Recognition of an Actinomycete Tail Terminator by a Helical Minibinder

The site on this tail terminator from Actinomycetes posed a mixed chemical problem. Its strands and loops presented nonpolar side chains, which favor burial, beside acidic groups and exposed backbone, which need polar partners if they lose their water. A 94-residue minibinder faced both with its second and third helices.

Target sequence: MTLLEEFARLLQEFGLGSYQPAGGGTIVLAVPPATPDAVLVLTRAAGLDADSTLPYDTPTVQVRVRGAVKDAVGAEGTAQAVYDALHGLGSRALPGGTWLVLGLATGGGPVYAGRDSADRDQWDVSFRMELHRPVGNRR

Starting binder: SSPIDKMIKMVEKFIPKVDDPDLKQNFDLILYILEKLQELEDDGKDKKDKRYKRIMKILKRHMRYIILYRERKNPDNKEYKDAIKLLKKMLKKL

Predicted structure:
């Protein structure tokens, strides 16, 4: 299970959508689908360099919230809900067994990311995720 | 002996008393980080070392998070109250 899959399943547990590994859910990894209109798109971005022996990783996880057609209020509301669910979350296992030490939203929370050509509003919520992963050379 | 060695002993005495699996995982992680700081001290490193400083910041941040979150979410839970007292004592010595 990849890190993005763990967060997709976590967001599903919080009632923020559905993740289907074969596709067709409202929570998707990396690539925004043509449908459905309202989705959460998870990507992983650069984090802080990790220590060579401490199994402590700090990747950035970004959630792009795309709303339904011409539903600006719904898009912002969902972005706020994602922020409220993940900001300050920690001291727990993720669905795949990775330990989440602490997750903190960056940039002050949800940031408007424009309206696409199908009139769907987009918001980005980015998180620095502090993880404990005692695997490989850092066991 | 250093404060790190004393804190390792304090945490090792506390962990067997913990029933809550999340609290146990929290303290297992704290112990792991303390042991990494001890390894650096055994190698002659101290608070001036760049790697020591980074690991110390991670330790303090995690400890402070547990205190703040659990005081807010579990104010009446005795096991968490005992854990918070220990964490505050450790933070004062760091």

Every structure and binding outcome here came from prediction, and none from measurement. All replacements were in the binder, and each round modified the working design, the best one so far.

Round 1. N26E, Y32D, I58W and Y65F were combined. N26 had hydrogen-bonded to target S91, Y32 had touched target L54, P55 and the R138 backbone, and I58 target L54 and Y56. Y65 had packed on target G90 and L102, hydrogen-bonding to the G88 and G90 backbone. The variant was predicted to bind about as well as the start, which remained the working design. E26 and W58 kept their partners, D32 hydrogen-bonded to target H132, and F65, lacking a hydroxyl, kept only the packing. Gains and losses may have cancelled.

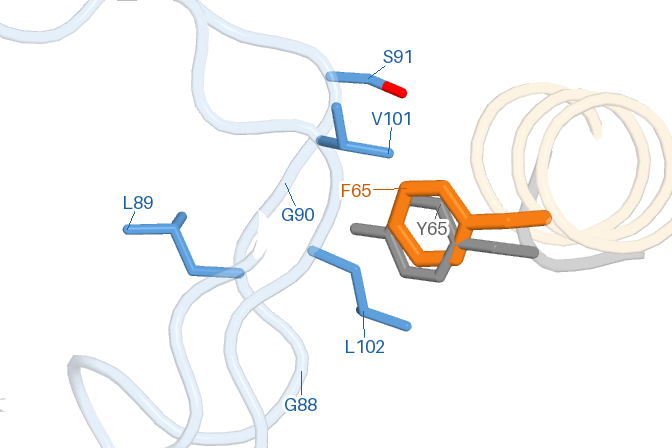
Y65F near target G88, G90 and L102, with the old side chain gray, the new one orange and target residues blue. Each close-up shows one of several predicted models, with close polar atoms joined by dashes; a bond that most other predictions lack is treated as absent in the text.

Round 2. N26H, Y32W and I58M changed the partner of target S91 and two residues resting on target L54. Predicted affinity fell. The variant had no reliable placement on the target, so contacts could not identify the cause.

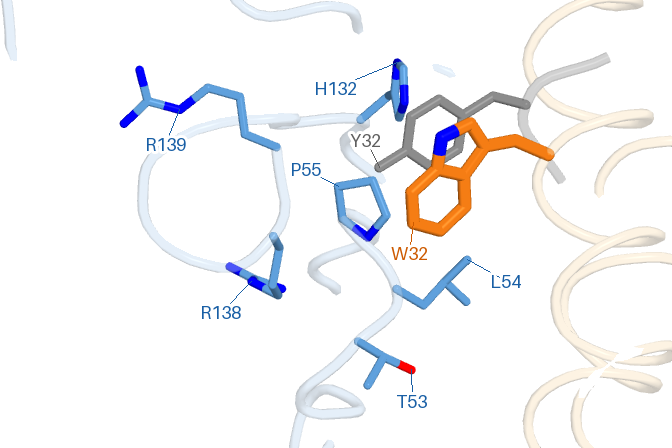
Y32W near target L54, P55 and H132.

Round 3. D22P and N26A replaced an aspartate grazing target S91 and W99 and the amide bonded to S91. The computed effect on binding was negative, and the binding geometry was uncertain. Proline can disturb a helix and alanine cannot make a side-chain hydrogen bond, so either might have contributed.

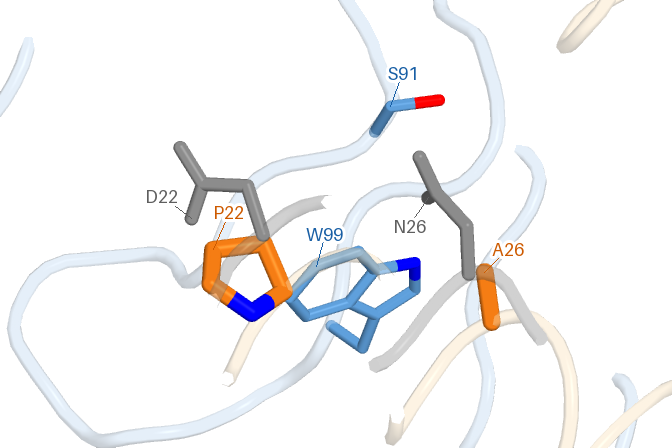
D22P and N26A near target S91 and W99.

Round 4. N26W, K36Y, I58L and R61A came next. N26 had engaged target S91, K36 had brushed target T53 and L54, I58 had met target L54 and Y56, and R61 had formed a salt bridge with target E130. The modelled interface bound worse, with no trustworthy arrangement. Losing the charge pair was one possible cause.

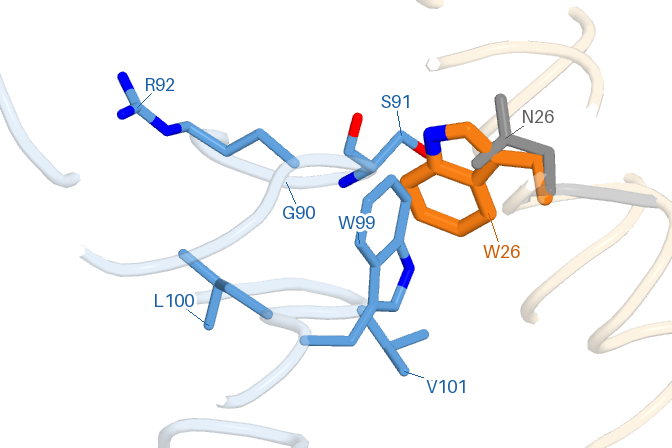
N26W, superimposed on the earlier pose, near target S91, W99 and V101.

Round 5. D22M, Y32Q, R54L and H62F altered the contacts of Y32 with target L54 and P55, that of H62 with target V101, and two marginal ones. Affinity was expected to fall. No dependable complex emerged, leaving the loss unexplained.

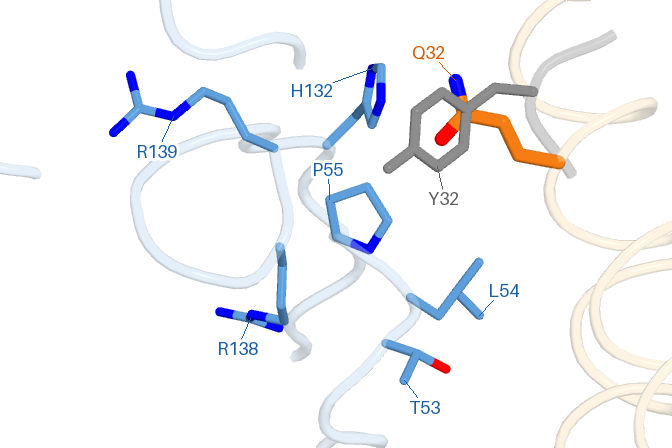
Y32Q near target L54, P55 and H132.

Round 6. N26D, I58F and I66M replaced two residues near target S91 and the isoleucine against target L54 and Y56. Their predicted effect was negative, and the docking was doubtful. Bulk at binder position 58 seemed an insufficient explanation, since round 1 had accommodated tryptophan.

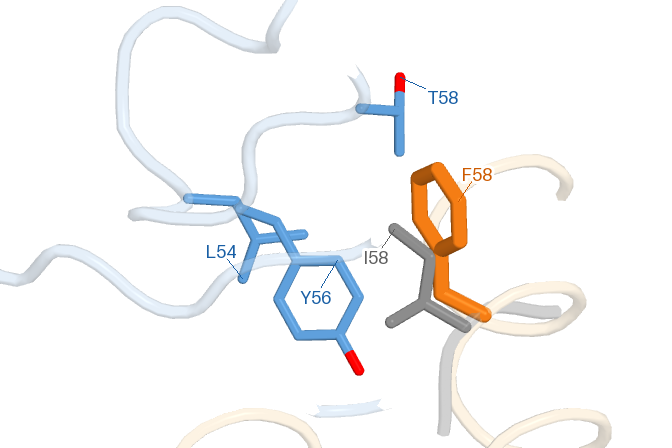
I58F near target L54, Y56 and T58.

Round 7. I58Y, R61Y and Y65D changed the residues facing target Y56, E130 and L102, respectively. The variant was computed to bind worse and could not be placed reliably. Removing a cation while adding an anion may have been unfavorable near target E130.

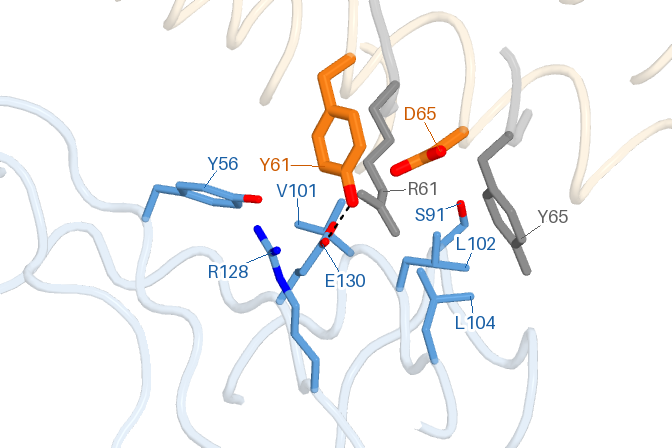
Y65D and R61Y near target V101, L102 and E130.

Round 8. R51L and R61F replaced two arginines. R51 had paired with target D51 and hydrogen-bonded to target T53, while R61 had paired with target E130. Modelled affinity fell, and no convincing pose remained. Nonpolar side chains cannot form salt bridges, suggesting that at least one arginine mattered.

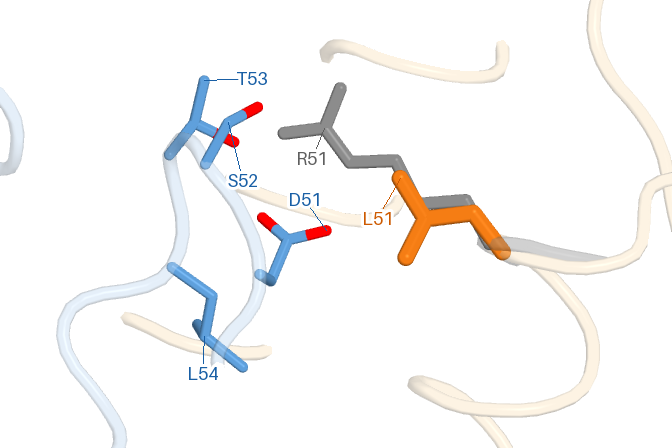
R51L, superimposed on the earlier pose, near target D51 and T53.

Round 9. Q25R, N26L, L29I and Y65K were tried together. Q25 had touched target W99, N26 target S91, L29 target V101 and H132, and Y65 target G90 and L102. The effect on predicted binding was negative. With the geometry unresolved, no single replacement could be blamed.

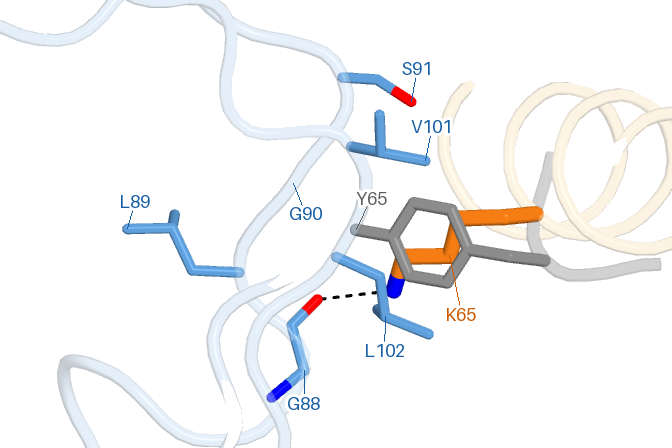
Y65K near target G88, G90 and L102.

Round 10. D22T, L29F and I55M changed two peripheral contacts and the leucine on target V101 and H132. The interface was predicted to bind worse, without a credible pose. A phenyl ring may have been too large for that space.

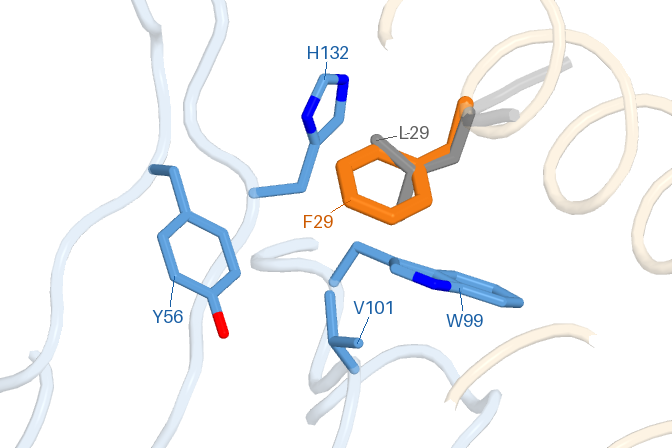
L29F near target W99, V101 and H132.

Round 11. Y65M and I66Q replaced the tyrosine on the target G88–G90 loop and an isoleucine skimming target S91. Computed affinity fell, and the placement was uncertain. Loss of the hydroxyl was an incomplete explanation, as round 1 had tolerated it.

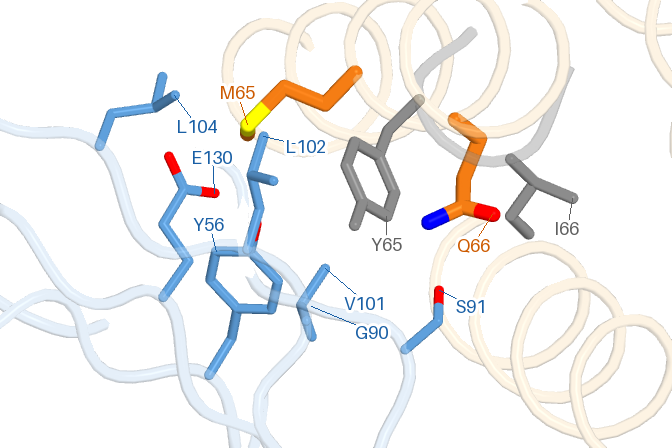
Y65M and I66Q near target G90, S91 and L102.

Round 12. Y32T and Y65A removed the rings lying on target L54 and P55 and on target G90 and L102. The predicted effect was roughly neutral, and the starting binder was retained. T32 made no lasting contact, A65 still reached target L102, and binder R70 gained a hydrogen bond to the target S91 backbone. Neither tyrosine appeared essential.

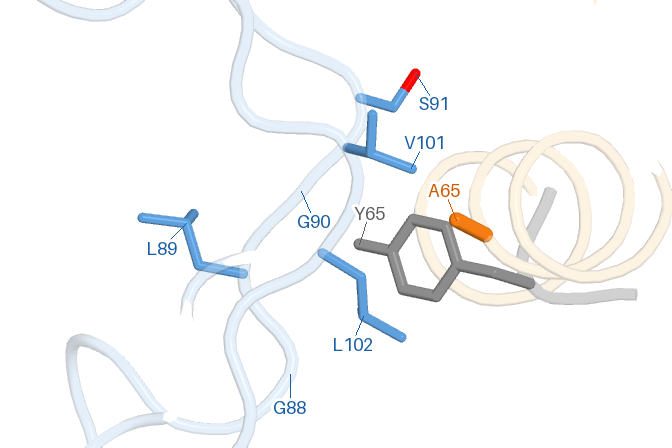
Y65A near target G90 and L102.

Round 13. D22K, L29S, I55L and R70H altered three glancing contacts and the leucine on target V101 and H132. The modelled variant bound worse and had no reliable orientation. Serine may have been too small and polar for binder position 29.

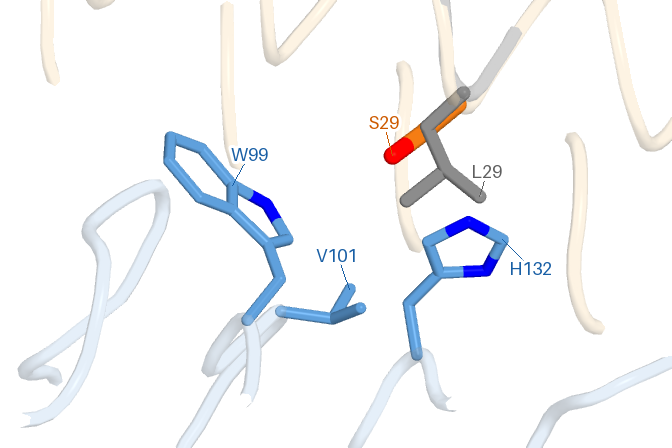
L29S, superimposed on the earlier pose, near target W99, V101 and H132.

Round 14. N26Y, H62Q and I66F replaced two neighbors of target S91 and the histidine on target V101. Predicted affinity stayed about level, and the variant was not kept. Y26 packed on target W99, Q62 on V101, and F66 on S91. Binder L29 lost target V101 and binder Y65 lost its bond to target G88, perhaps offsetting the gains.

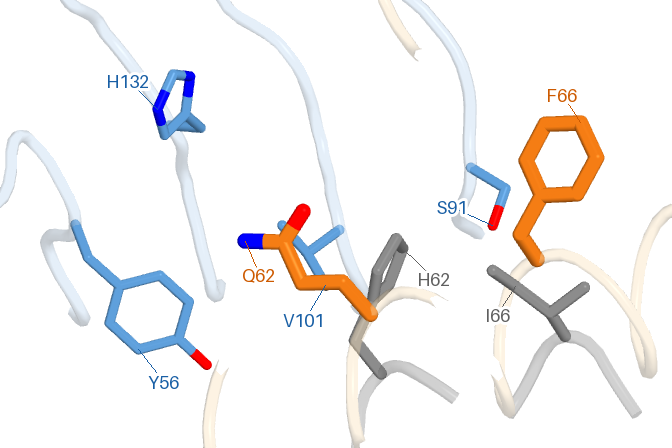
H62Q and I66F near target S91 and V101.

Round 15. L29I and Y32E replaced the leucine on target V101 and H132 and the tyrosine on target L54 and P55. The computed effect was strongly positive, and this became the working design. I29 packed on target W99 and H132, while E32 preserved the L54 and P55 packing and hydrogen-bonded to H132. Glutamate seemed long enough to do both, whereas aspartate in round 1 had made only the bond. Neither replacement was tested alone, and L29I had also appeared in the poorer round 9 variant.

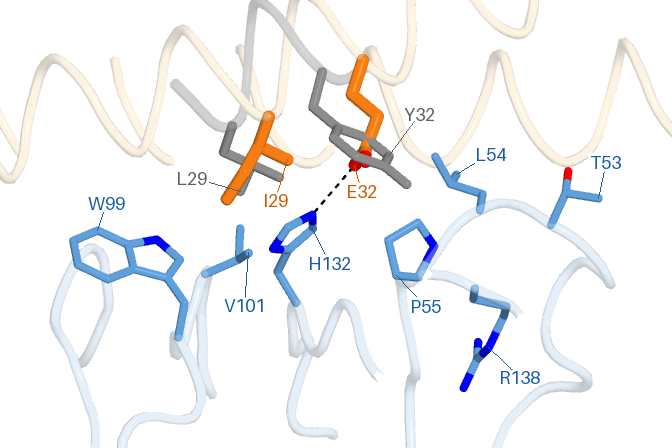
Y32E and L29I near target L54, P55, W99 and H132.

Round 16. D22A, Y65A and Y69F followed. In the working design, D22 had packed on target W99, Y65 on target L102 and L104, and Y69 had grazed target G88. The interface was predicted to bind better, and all three were carried forward. A22 retained W99, A65 touched target V101 and L102, and F69 settled on target G90 and S91. The smaller residue at 65 may have made room for that ring.

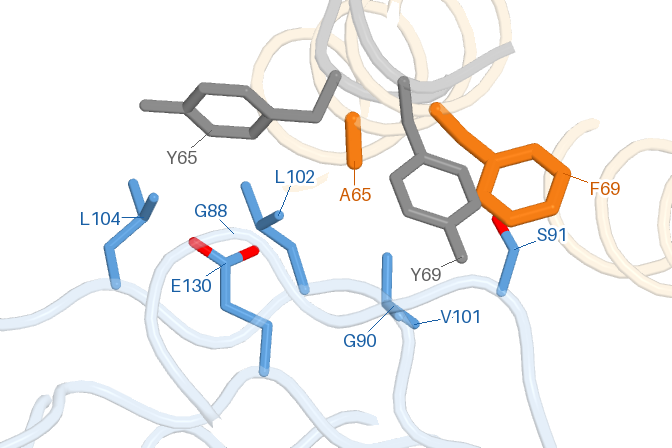
Y65A and Y69F near target G90, S91, V101 and L102.

Round 17. P3V, Q25M, F69Y and R70N were introduced. Q25 had touched target W99 and F69 target G90 and S91, while P3 and R70 had lacked steady contacts. Predicted affinity rose, and all four were adopted. M25 packed on W99, and the restored Y69 added a hydrogen bond to the G90 backbone. Binder H62 also gained one to target Y56. These bonds plausibly helped, while V3 and N70 still made no stable contact.

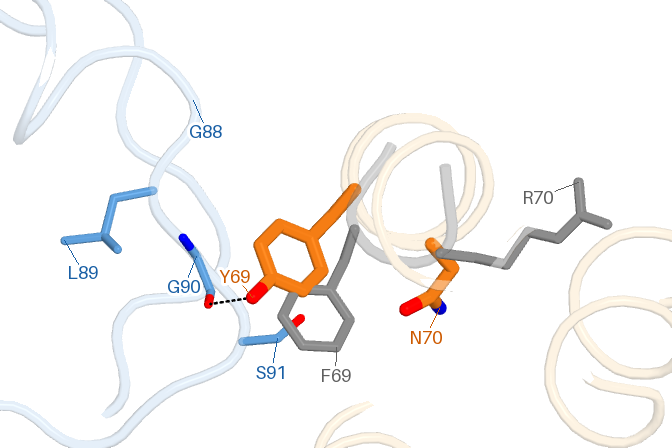
F69Y and R70N near target G90 and S91.

Round 18. E32Q, A65Y and Y69F changed the residues engaging target H132, L102 and G90, respectively. The modelled effect was negative, and the variant was discarded. Q32 kept the glutamate's contacts without its charge. Y65 bonded to the target G88 and G90 backbone, but F69 lost G90 and binder H62 lost target Y56. The two rings may have competed for one loop.

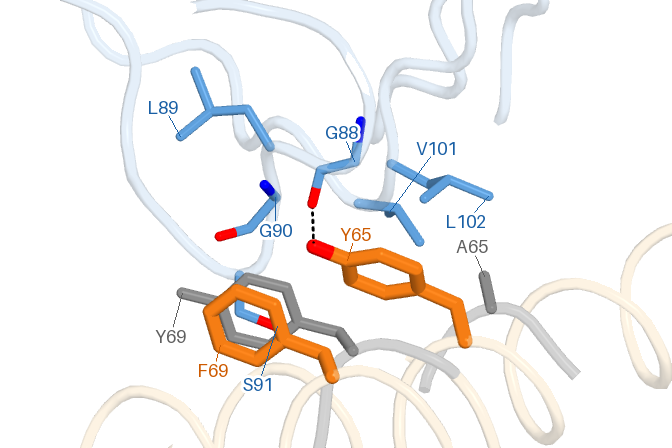
A65Y and Y69F near target G88, G90 and S91.

Round 19. K13D, K57R and Y80G replaced residues with no persistent target contact. The variant was predicted to bind about the same and was not adopted. The new residues also stayed clear of the target, which probably explained the result, although binder H62 and Y69 each lost a hydrogen bond.

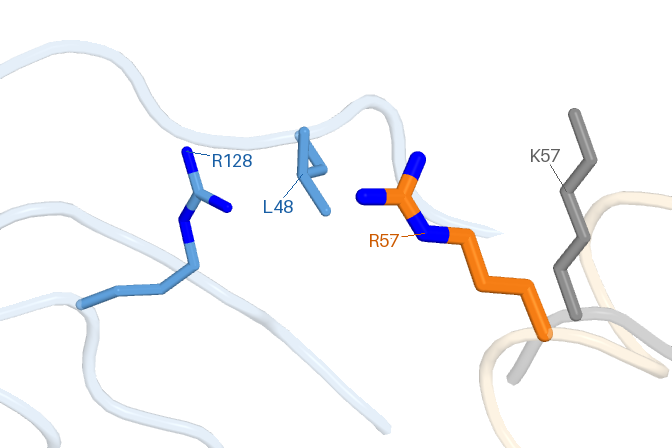
K57R near target L48 and R128.

The best design came from round 17, with a confidently modelled interface and far better predicted binding than the start. It carried P3V, D22A, Q25M, L29I, Y32E, Y65A and R70N.

Final binder: SSVIDKMIKMVEKFIPKVDDPALKMNFDIILEILEKLQELEDDGKDKKDKRYKRIMKILKRHMRAIILYNERKNPDNKEYKDAIKLLKKMLKKL

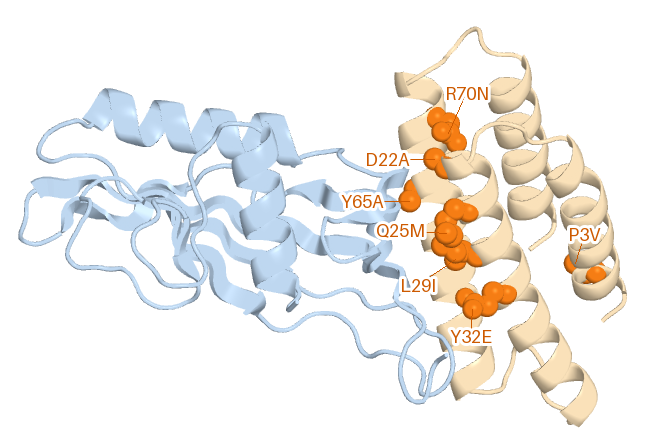
The final complex, with the target pale blue, the binder pale orange and side chains differing from the start as orange spheres.

Because replacements came in groups, the preferences at single positions remained inferences. On the second helix, the predictions favored nonpolar A22, M25 and I29 around target W99, with N26 hydrogen-bonding to target S91 and W99. They also favored glutamate at 32, able to pack on target L54 and P55 while bonding to H132.

On the third helix, the favored design held arginines at 51 and 61 opposite target D51 and E130, nonpolar I58 against target L54 and Y56, and H62 bonded to Y56. Alanine at 65 over target L102 accompanied tyrosine at 69, which bonded to the target G90 backbone. The predictions disfavored variants that removed either of those arginines, put phenylalanine or serine at 29, or placed a charge at 65.